# Redesigning a nanobody interface against a carboxymuconolactone decarboxylase-like protein

The target was a carboxymuconolactone decarboxylase-like domain-containing protein from Alphaproteobacteria.

Target sequence: MSKTASYSDDAYTRGKELSEALNPGMEDVLSARYDALVPGLSRTIVDVAYGQFYGRGGVDDKTRLLATVAALTAMGGQTRPQLKVNIASARKSGASREEVCEIIFQMALYGGMPSMINAMNAALEVFEAEEDAL

Starting nanobody, the first baseline, numbered sequentially like the target: DVQLVESGGGVVQPGGSLRLSCVASGYLSSFLYIGWYRQAPGKEREKVAHILVAGYAVYADSAKGRFTISRDESKNTVYLQMNSLRPEDTAAYYCRAQRLDTSTDYWGQGTLVTVSS

Here is the predicted structure of the unmutated complex.
Amino acid sequence: MSKTASYSDDAYTRGKELSEALNPGMEDVLSARYDALVPGLSRTIVDVAYGQFYGRGGVDDKTRLLATVAALTAMGGQTRPQLKVNIASARKSGASREEVCEIIFQMALYGGMPSMINAMNAALEVFEAEEDAL
Amino acid sequence: DVQLVESGGGVVQPGGSLRLSCVASGYLSSFLYIGWYRQAPGKEREKVAHILVAGYAVYADSAKGRFTISRDESKNTVYLQMNSLRPEDTAAYYCRAQRLDTSTDYWGQGTLVTVSS
């Protein structure tokens, strides 16, 4: 396990606050699924990804989350759970459905049409979950 | 497998309140959404409220302003606080969830709410 002594609890504390705001309970899910296989995996994600990367404040959450959706799409759009989490978080951060769809669509240039369709299908599932079914 | 168990239904007078609970067999953050549907006798089942994975709630128009959905991660439980109940809120209320890693929807067995004068 990578040591966090030089990164004090400040990075983990900051990361936990941000991860609970964007995806409540994520650390517990990661811990339950993966920590027995890779000790410290869930804490490392909170500390490093959220506390040391996302928490830098160089871009607002909407911008960063749309960039994340673009990257996951261009990589193949195959990580449906991670795509859906990031699309939902982008929506919570103020991204419109139109903005999400346009970002995904344009990634066809870099990841191909099948990759774009994979991500568009994940977006549809998120949008359906948002719908009022009266 | 996901198991959803509802409770908190009952008989209440118009204007009254009830709190429904849905206990899930797994972490709430593993769902794309979890929330409530209802079905009145002779009517189609309709959405009432959801919480999505990012933690924000979506309400049907009939529920807005009167119902509040919330969750307690430590208890793997989702609540529906129903205030200002009306006779037309009489229905069986069902918990529904979909996991992030599947497209399969899971349903509870339901809890009855009766609002009568």
């Amino acid at each position: 396990m990578s040591k966090t002594a030089s990164y004090s609890d400040d990075a983990y504390t900051r990361g936990k606050e941000l991860s609970e705001a964007l995806n409540p309970g994520m650390e517990d899910v990661l811990s339950a699924r993966y920590d027995a296989l890779v000790p410290g995996l869930s804490r490392t994600i909170v500390d490093v990804a959220y506390g040391q990367f996302y928490g830098r404040g160089g871009v607002d959450d909407k911008t960063r989350l749309l960039a994340t959706v673009a990257a996951l799409t261009a990589m193949g759009g195959q990580t449906r759970p991670q795509l859906k989490v990031n699309i939902a978080s982008a929506r919570k951060s103020g991204a419109s459905r139109e903005e999400v769809c346009e970002i995904i669509f344009q990634m066809a240039l870099y990841g191909g049409m099948p990759s774009m369709i994979n991500a568009m299908n994940a977006a549809l599932e998120v949008f359906e979950a948002e719908e009022d079914a009266l | 497998d996901v198991q959803l168990v509802e409770s908190g239904g009952g008989v209440v007078q118009p204007g009254g309140s009830l709190r429904l609970s849905c206990v899930a067999s797994g972490y709430l953050s593993s769902f794309l959404y979890i929330g409530w549907y209802r079905q009145a006798p002779g009517k189609e089942r309709e959405k009432v409220a959801h919480i999505l994975v990012a933690g924000y709630a979506v309400y049907a128009d009939s529920a807005k302003g009167r119902f509040t959905i919330s969750r307690d991660e430590s208890k793997n439980t989702v609540y529906l606080q129903m205030n200002s109940l009306r006779p037309e809120d009489t229905a069986a209320y069902y918990c529904r969830a979909q996991r992030l890693d599947t497209s399969t929807d899971y349903w509870g067995q339901g809890t009855l709410v009766t609002v009568s004068s």

Every structure and every effect on binding described here was computed, not measured.

## p.Val58Arg

Val58, in the binder's CDR2, rested against the target's Glu130. This substitution put a long, positively charged side chain in place of a compact nonpolar one. The mutant was expected to hurt binding badly, so the baseline stood. No reliable pose came with it, and the new contacts are unknown. Opposite charges should attract, so Glu130 alone does not explain the result; the cost of placing a bulky charge in a nonpolar residue's spot is one possible reason.

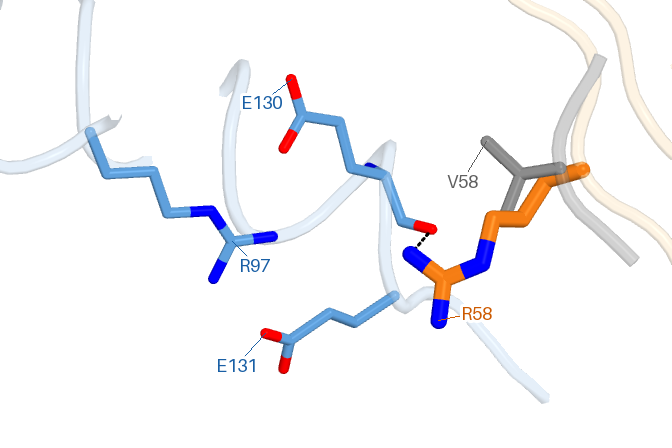
Close-up of p.Val58Arg, with the old side chain in gray, the new one in orange and the target's Arg97, Glu130 and Glu131 in blue. Dashes in these pictures mark polar contacts in a single prediction; the text counts only contacts that most of the models share.

## p.Leu52Phe, p.Ala54Tyr and p.Tyr59Gln

All three residues lay in CDR2. Leu52 packed against the target's Ala129 and Glu130. Ala54 sat on Ala88 and Lys92 and made a backbone hydrogen bond to Lys92, while Tyr59 only grazed Asp132. Together the substitutions were expected to do serious harm, and none was kept. The model could not place the mutant with confidence. Two larger aromatic rings may have crowded this surface, though the trial cannot separate the three changes.

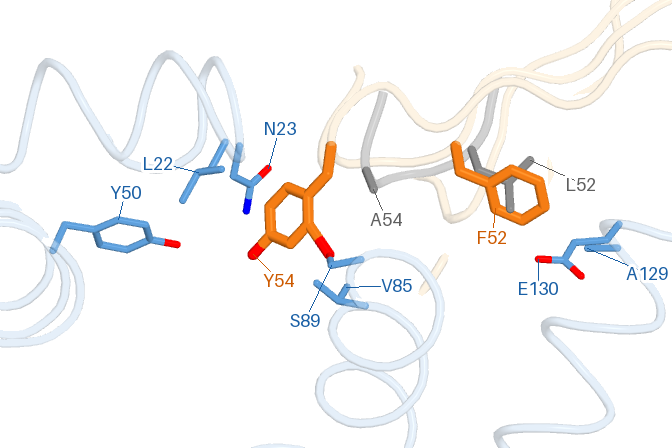
Close-up of p.Leu52Phe and p.Ala54Tyr near the target's Leu22, Val85, Ser89, Ala129 and Glu130.

## p.Ser29Phe

Ser29, in CDR1, touched the target's Gly25 and hydrogen-bonded to its backbone. The substitution exchanged this small polar residue for a large aromatic one. A large loss of binding was expected, and the baseline was unchanged. The pose was too uncertain to show where the ring went. Phenylalanine's side chain cannot form a hydrogen bond like serine's, which may have contributed.

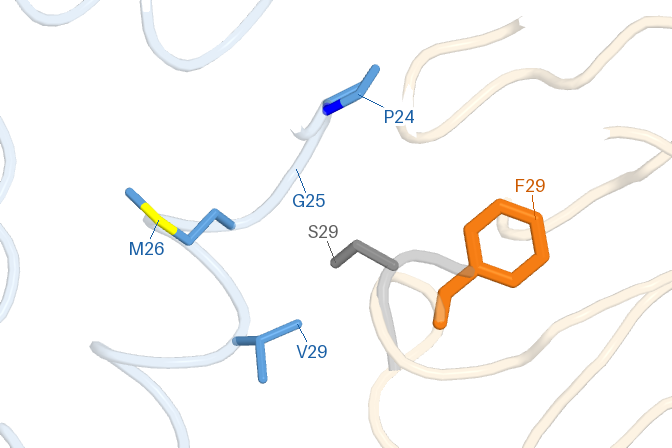
Close-up of p.Ser29Phe, laid onto the earlier design's pose, near the target's Pro24, Gly25, Met26 and Val29.

## p.Leu32Phe, p.Leu52Phe and p.Gly55Arg

Leu32, in CDR1, packed on the target's Lys84, Glu125 and Ala129. Leu52 covered Ala129 and Glu130, and Gly55, also in CDR2, made only marginal contact with Lys92. This mutant, too, was expected to hurt binding severely, and the baseline was retained. Its contacts could not be read from the uncertain model. Arginine at 55 would have brought a positive charge toward the target's Lys92, a plausible but unisolated source of trouble.

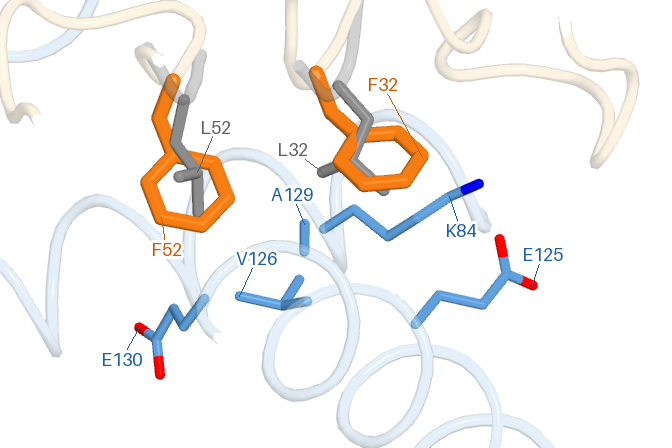
Close-up of p.Leu32Phe and p.Leu52Phe, laid onto the earlier design's pose, near the target's Lys84, Glu125, Val126, Ala129 and Glu130.

## p.Ser30Asp, p.Ala54Val and p.Tyr56Trp

Ser30, in CDR1, hardly reached the target's Val29. Ala54 packed on Ala88 and Lys92, with its backbone hydrogen bond to Lys92, and Tyr56, in CDR2, lay against Glu130. The combination was expected to help, and all three substitutions entered the baseline. Asp30 formed a salt bridge with the target's Arg33. Val54 kept its earlier contacts and added Ser89, while Trp56 spread over Arg91, Lys92 and Glu130. The new opposite-charge pair and larger nonpolar surfaces probably contributed, in unknown shares.

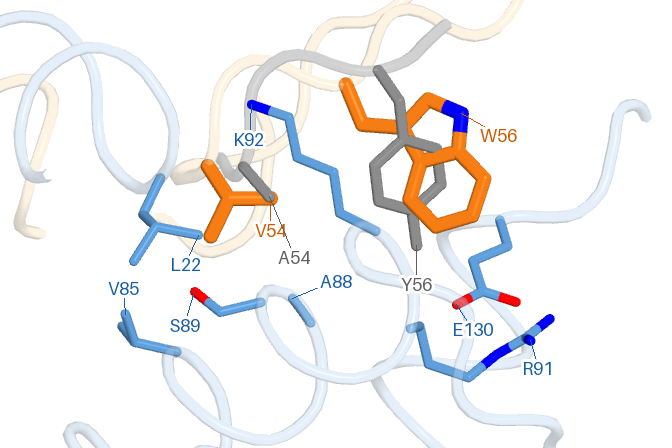
Close-up of p.Ala54Val and p.Tyr56Trp near the target's Ala88, Ser89, Arg91, Lys92 and Glu130.

## p.Ser29Phe, beside Asp30

In the updated baseline, the binder's Ser29 packed on the target's Val29 and no longer hydrogen-bonded to Gly25. The same serine-to-phenylalanine substitution was made alone in this new setting. It was again expected to hurt by a wide margin, and serine stayed. With no dependable pose, the contacts offered no explanation: a nonpolar ring might have been thought to suit Val29, and there was no longer a side-chain hydrogen bond to lose.

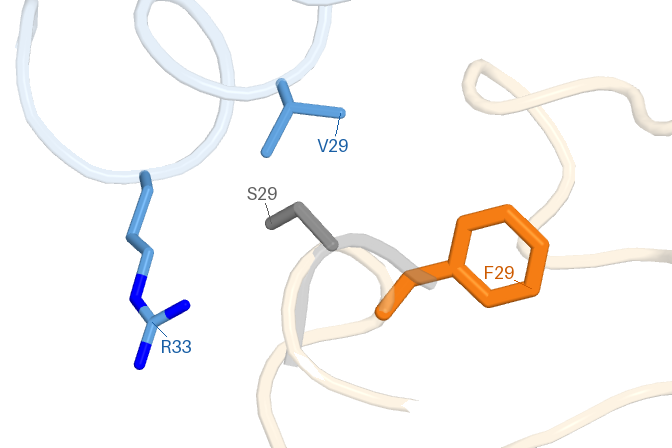
Close-up of p.Ser29Phe, laid onto the earlier design's pose, near the target's Val29 and Arg33.

## p.Asp30Glu, p.Leu32Lys and p.Tyr33Trp

These CDR1 substitutions began from Asp30, in its salt bridge with the target's Arg33; Leu32, packed on Glu125, Val126 and Ala129; and Tyr33, resting on Ala129. Binding was expected to suffer greatly, so the mutant was set aside. Its pose was unreliable. Lysine could in principle have attracted Glu125, but it would have suited the nonpolar Val126 and Ala129 poorly. That is only one candidate reason among three simultaneous changes.

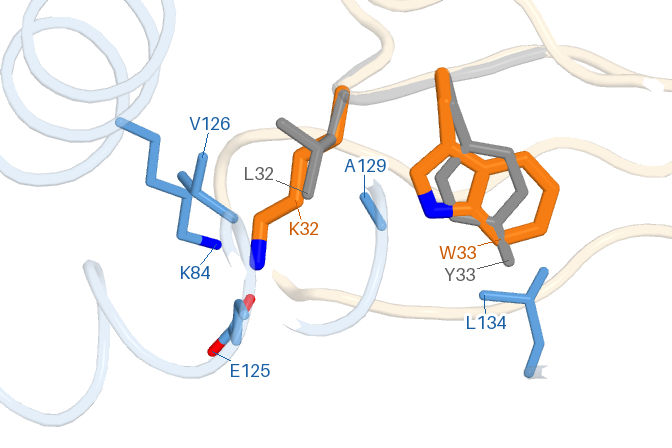
Close-up of p.Leu32Lys and p.Tyr33Trp, laid onto the earlier design's pose, near the target's Lys84, Glu125, Val126 and Ala129.

## p.Val54Pro, p.Trp56Tyr and p.Val58Phe

Val54 contacted the target's Ala88, Ser89 and Lys92 and kept its backbone hydrogen bond to Lys92. Trp56 covered Arg91, Lys92 and Glu130, and Val58 touched Glu130. The mutant was expected to hurt, though less drastically than those before it that had failed, and the baseline held. Pro54 met Leu22 and Ala88 but lost the hydrogen bond. Tyr56 reached only Lys92, and Phe58 still packed on Glu130. The smaller contact area at 56 and the missing hydrogen bond fit the result, without showing which mattered more.

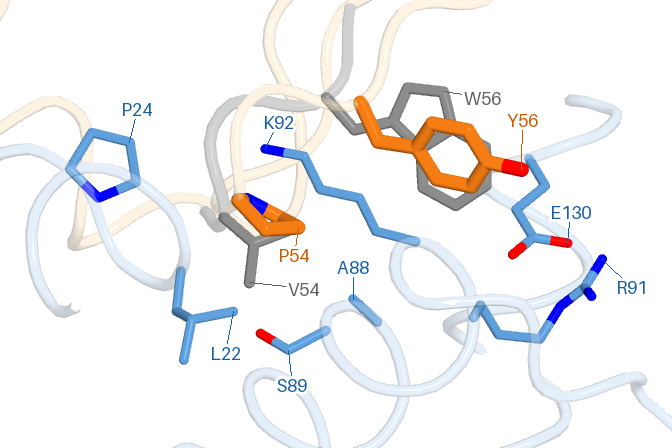
Close-up of p.Val54Pro and p.Trp56Tyr near the target's Leu22, Ala88, Ser89, Arg91, Lys92 and Glu130.

## p.Tyr27Glu, p.Leu52Ala and p.Ser103Ala

Tyr27, in CDR1, packed on the target's Val29 and Arg33, and Leu52 on Ala129. Ser103, in CDR3, hydrogen-bonded to both Lys84 and Glu125. Their joint replacement was expected to weaken binding greatly, and nothing was carried forward. No trustworthy pose was available. Alanine has neither leucine's nonpolar reach nor serine's hydroxyl, so lost contacts are a reasonable but unproven explanation.

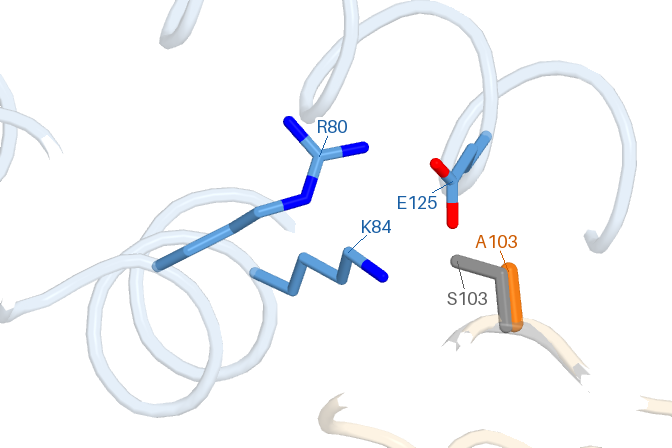
Close-up of p.Ser103Ala, laid onto the earlier design's pose, near the target's Arg80, Lys84 and Glu125.

## p.Val58Ile

The binder's Val58 still lay against the target's Glu130. This single substitution kept the nonpolar character and added a little bulk. It was expected to help, and Ile58 joined the baseline. The recorded contact was still with Glu130, so the contacts explain little. Slightly more nonpolar surface is a modest inference.

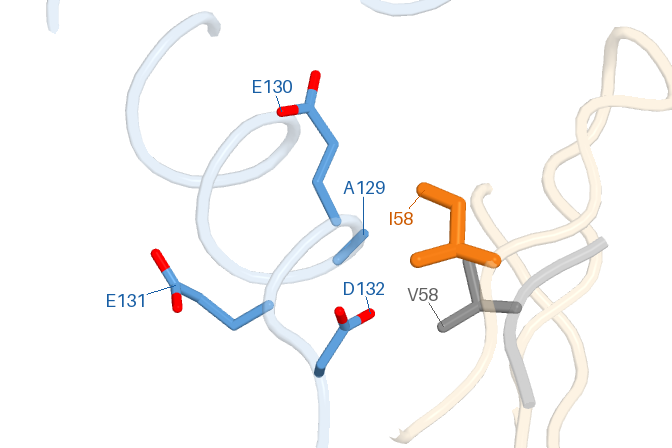
Close-up of p.Val58Ile near the target's Ala129, Glu130, Glu131 and Asp132.

## p.Ser29Phe, p.Gly55Asn and p.Arg99Asp

Ser29 barely met the target's Val29, Gly55 brushed Lys92, and Arg99, in CDR3, lay at the edge of contact with Lys84. The three substitutions together were expected to help, and all became part of the baseline. Phe29 packed on Asn23, Pro24, Gly25, Met26 and Val29. Asn55 touched Pro24 and gained a backbone hydrogen bond to Lys92, while Asp99 made only faint contact with Lys84. Replacing a like charge near Lys84 with an opposite one may have contributed. Since Phe29 alone had fared badly in earlier baselines, its acceptance here seems to depend on its setting.

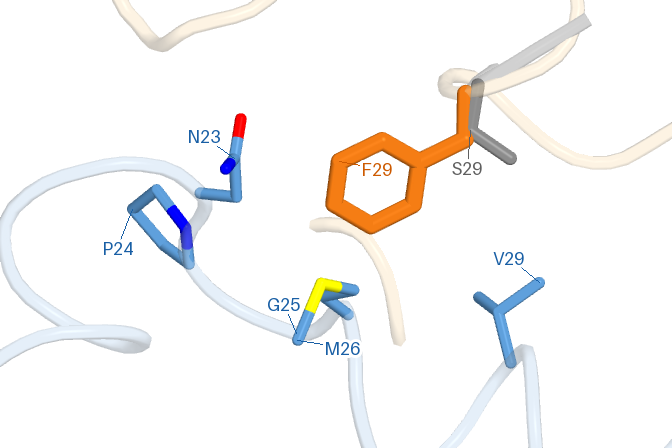
Close-up of p.Ser29Phe near the target's Asn23, Pro24, Gly25, Met26 and Val29.

## p.Ser103Trp

Ser103 held hydrogen bonds to the target's Lys84 and Glu125. One substitution replaced it with a much larger aromatic residue. The expected damage was large, and serine was kept. Trp103 packed on Glu125 and Glu128, but both hydrogen bonds were gone. Elsewhere, the binder's Lys47 lost contacts with Glu130 and Glu131. Tryptophan's bulk probably disturbed a site suited to a small polar residue.

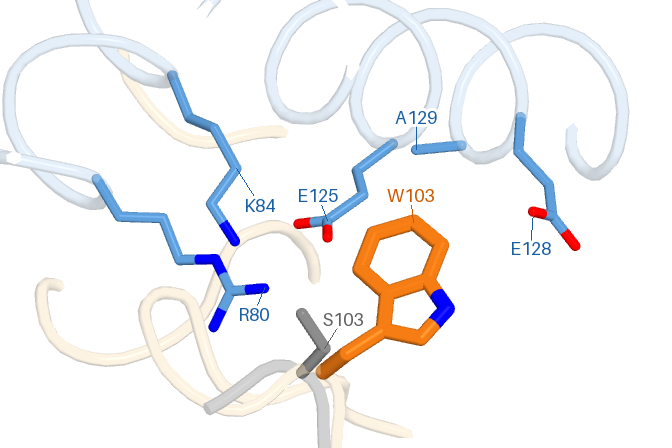
Close-up of p.Ser103Trp near the target's Lys84, Glu125, Glu128 and Ala129.

## p.Tyr27Phe, p.Phe29Leu and p.Asp30Leu

Tyr27 packed on the target's Val29 and Arg33, Phe29 spanned Asn23 through Met26 as well as Val29, and Asp30 paired with Arg33. This mutant was expected to hurt heavily, leaving the baseline as it was. Phe27 had no lasting target contact, Leu29 barely touched Val29, and Leu30 packed on Val29 without a salt bridge. The binder's Asp101 formed a new one with Arg33, which evidently did not compensate. Loss of aromatic contact and of the charge at 30 may both have mattered.

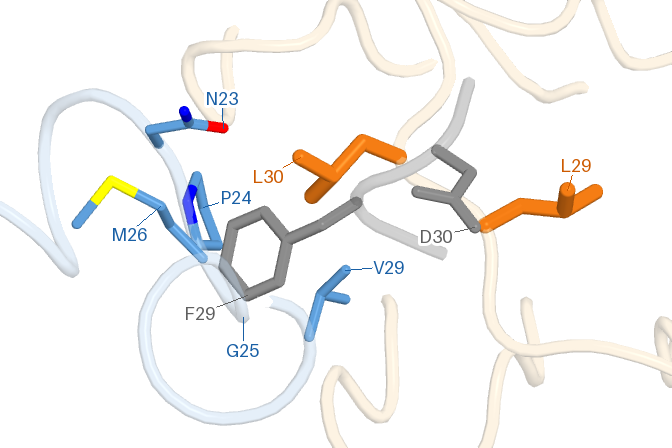
Close-up of p.Phe29Leu and p.Asp30Leu, with the old binder laid onto the new pose, near the target's Asn23, Pro24, Met26 and Val29.

## p.Phe29Asn, p.Tyr33Gln and p.Val54Leu

Phe29 had its broad contact with the target's residues 23–26 and 29, Tyr33 packed on Ala129, and Val54 sat on Ala88 and Ser89 with a backbone hydrogen bond to Lys92. Together, their replacements were expected to cost much of the binding, and they were dropped. Asn29 only skimmed Arg33. Gln33 still touched Ala129, and Leu54 kept its contacts while adding Asn23. Tyr27 also lost its packing, and Asp30 its salt bridge. Small, polar Asn29 could not replace the ring's nonpolar surface, a likely part of the loss.

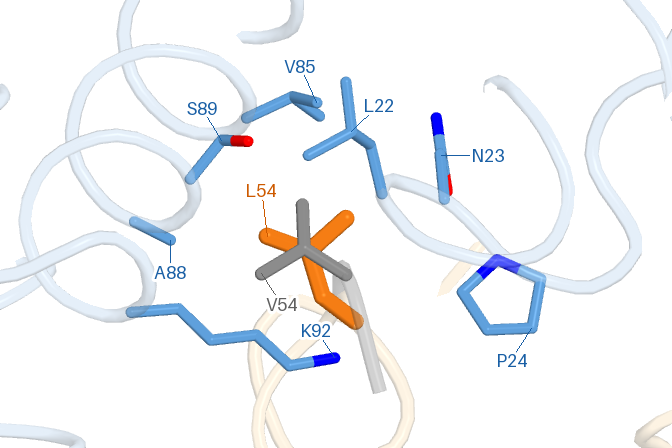
Close-up of p.Val54Leu near the target's Leu22, Asn23, Ala88, Ser89 and Lys92.

## p.Leu52Tyr, p.Asp99Gln and p.Leu100Met

Leu52 packed on the target's Ala129, and Asp99 scarcely touched Lys84. Leu100, in CDR3, packed on Pro81, Lys84 and Val85, with a backbone hydrogen bond to Lys84. The mutant was expected to hurt, by a plain rather than large margin, and the baseline remained. Tyr52 gained contacts with Ala88, Val126 and Glu130, plus hydrogen bonds to the backbones of Val126 and Glu130. Gln99 had no steady contact, and Met100 lost its packing on Lys84. Phe29 and Leu32 also gave up contacts, which may have offset Tyr52's gains.

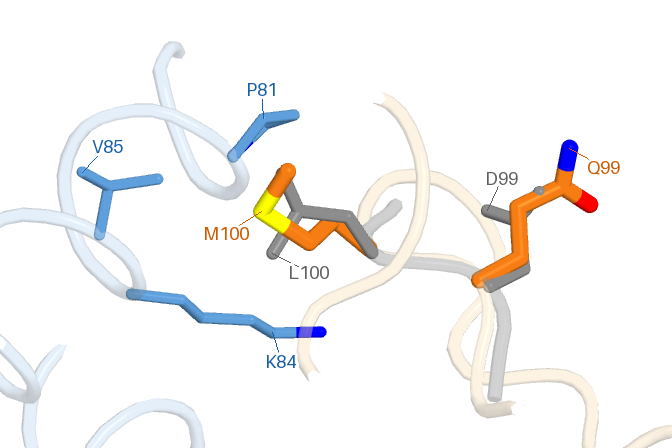
Close-up of p.Asp99Gln and p.Leu100Met near the target's Pro81, Lys84 and Val85.

## p.Tyr27Val, p.Gln98Ser and p.Ser103Asp

Tyr27 packed on the target's Val29 and Arg33, Gln98 in CDR3 barely reached Glu125, and Ser103 hydrogen-bonded to Lys84 and Glu125. This combination was expected to hurt badly, and the baseline was left intact. Val27 and Ser98 had no steady target contact, while Asp103 lay near Glu125. Repulsion between those two negative charges is a likely contributor, alongside the lost tyrosine packing.

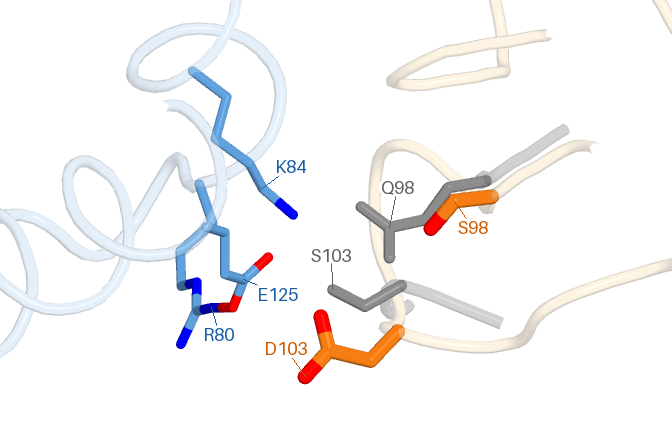
Close-up of p.Gln98Ser and p.Ser103Asp near the target's Arg80, Lys84 and Glu125.

## The overall best design

The best design was the mutant that added Phe29, Asn55 and Asp99 to a baseline already carrying Asp30, Val54, Trp56 and Ile58. It was expected to bind far better than the starting nanobody.

Final sequence: DVQLVESGGGVVQPGGSLRLSCVASGYLFDFLYIGWYRQAPGKEREKVAHILVVNWAIYADSAKGRFTISRDESKNTVYLQMNSLRPEDTAAYYCRAQDLDTSTDYWGQGTLVTVSS

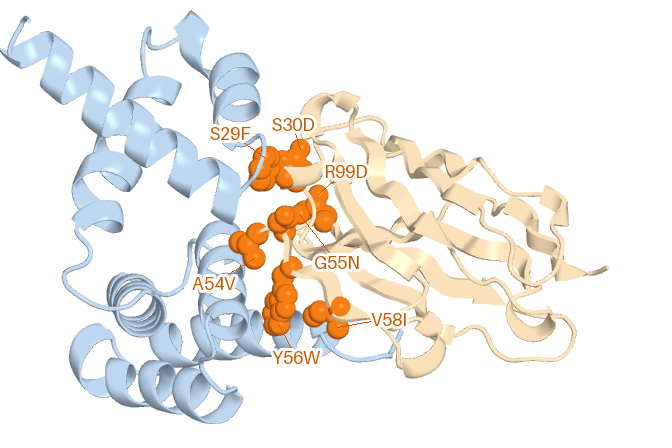
The whole final complex, with the target in pale blue, the binder in pale orange and the side chains that differ from the start as orange spheres.

## What this target wants from a binder

In CDR1, the predictions favored tyrosine at 27 against the target's Val29 and Arg33, an acid at 30 facing Arg33, and nonpolar leucine at 32. Phenylalanine at 29 was favored only in the final setting; alone, it failed twice.

In CDR2, they favored leucine at 52, compact nonpolar valine at 54, asparagine at 55 and broad tryptophan at 56. Isoleucine at 58 has the clearest support, because it was tested alone, as was the unfavorable arginine. In CDR3, leucine at 100 and small, hydrogen-bonding serine at 103 fared best. Tryptophan at 103 failed alone, while alanine and aspartate there failed only in company. The unchanged Lys47 and His50 also held the target through hydrogen bonds to its backbone.

The predictions therefore advise against bulk at 103, positive charge at 58, and loss of the acid at 30 or the tyrosine at 27. The last two cautions, like most preferences here, rest on combined substitutions and remain tentative.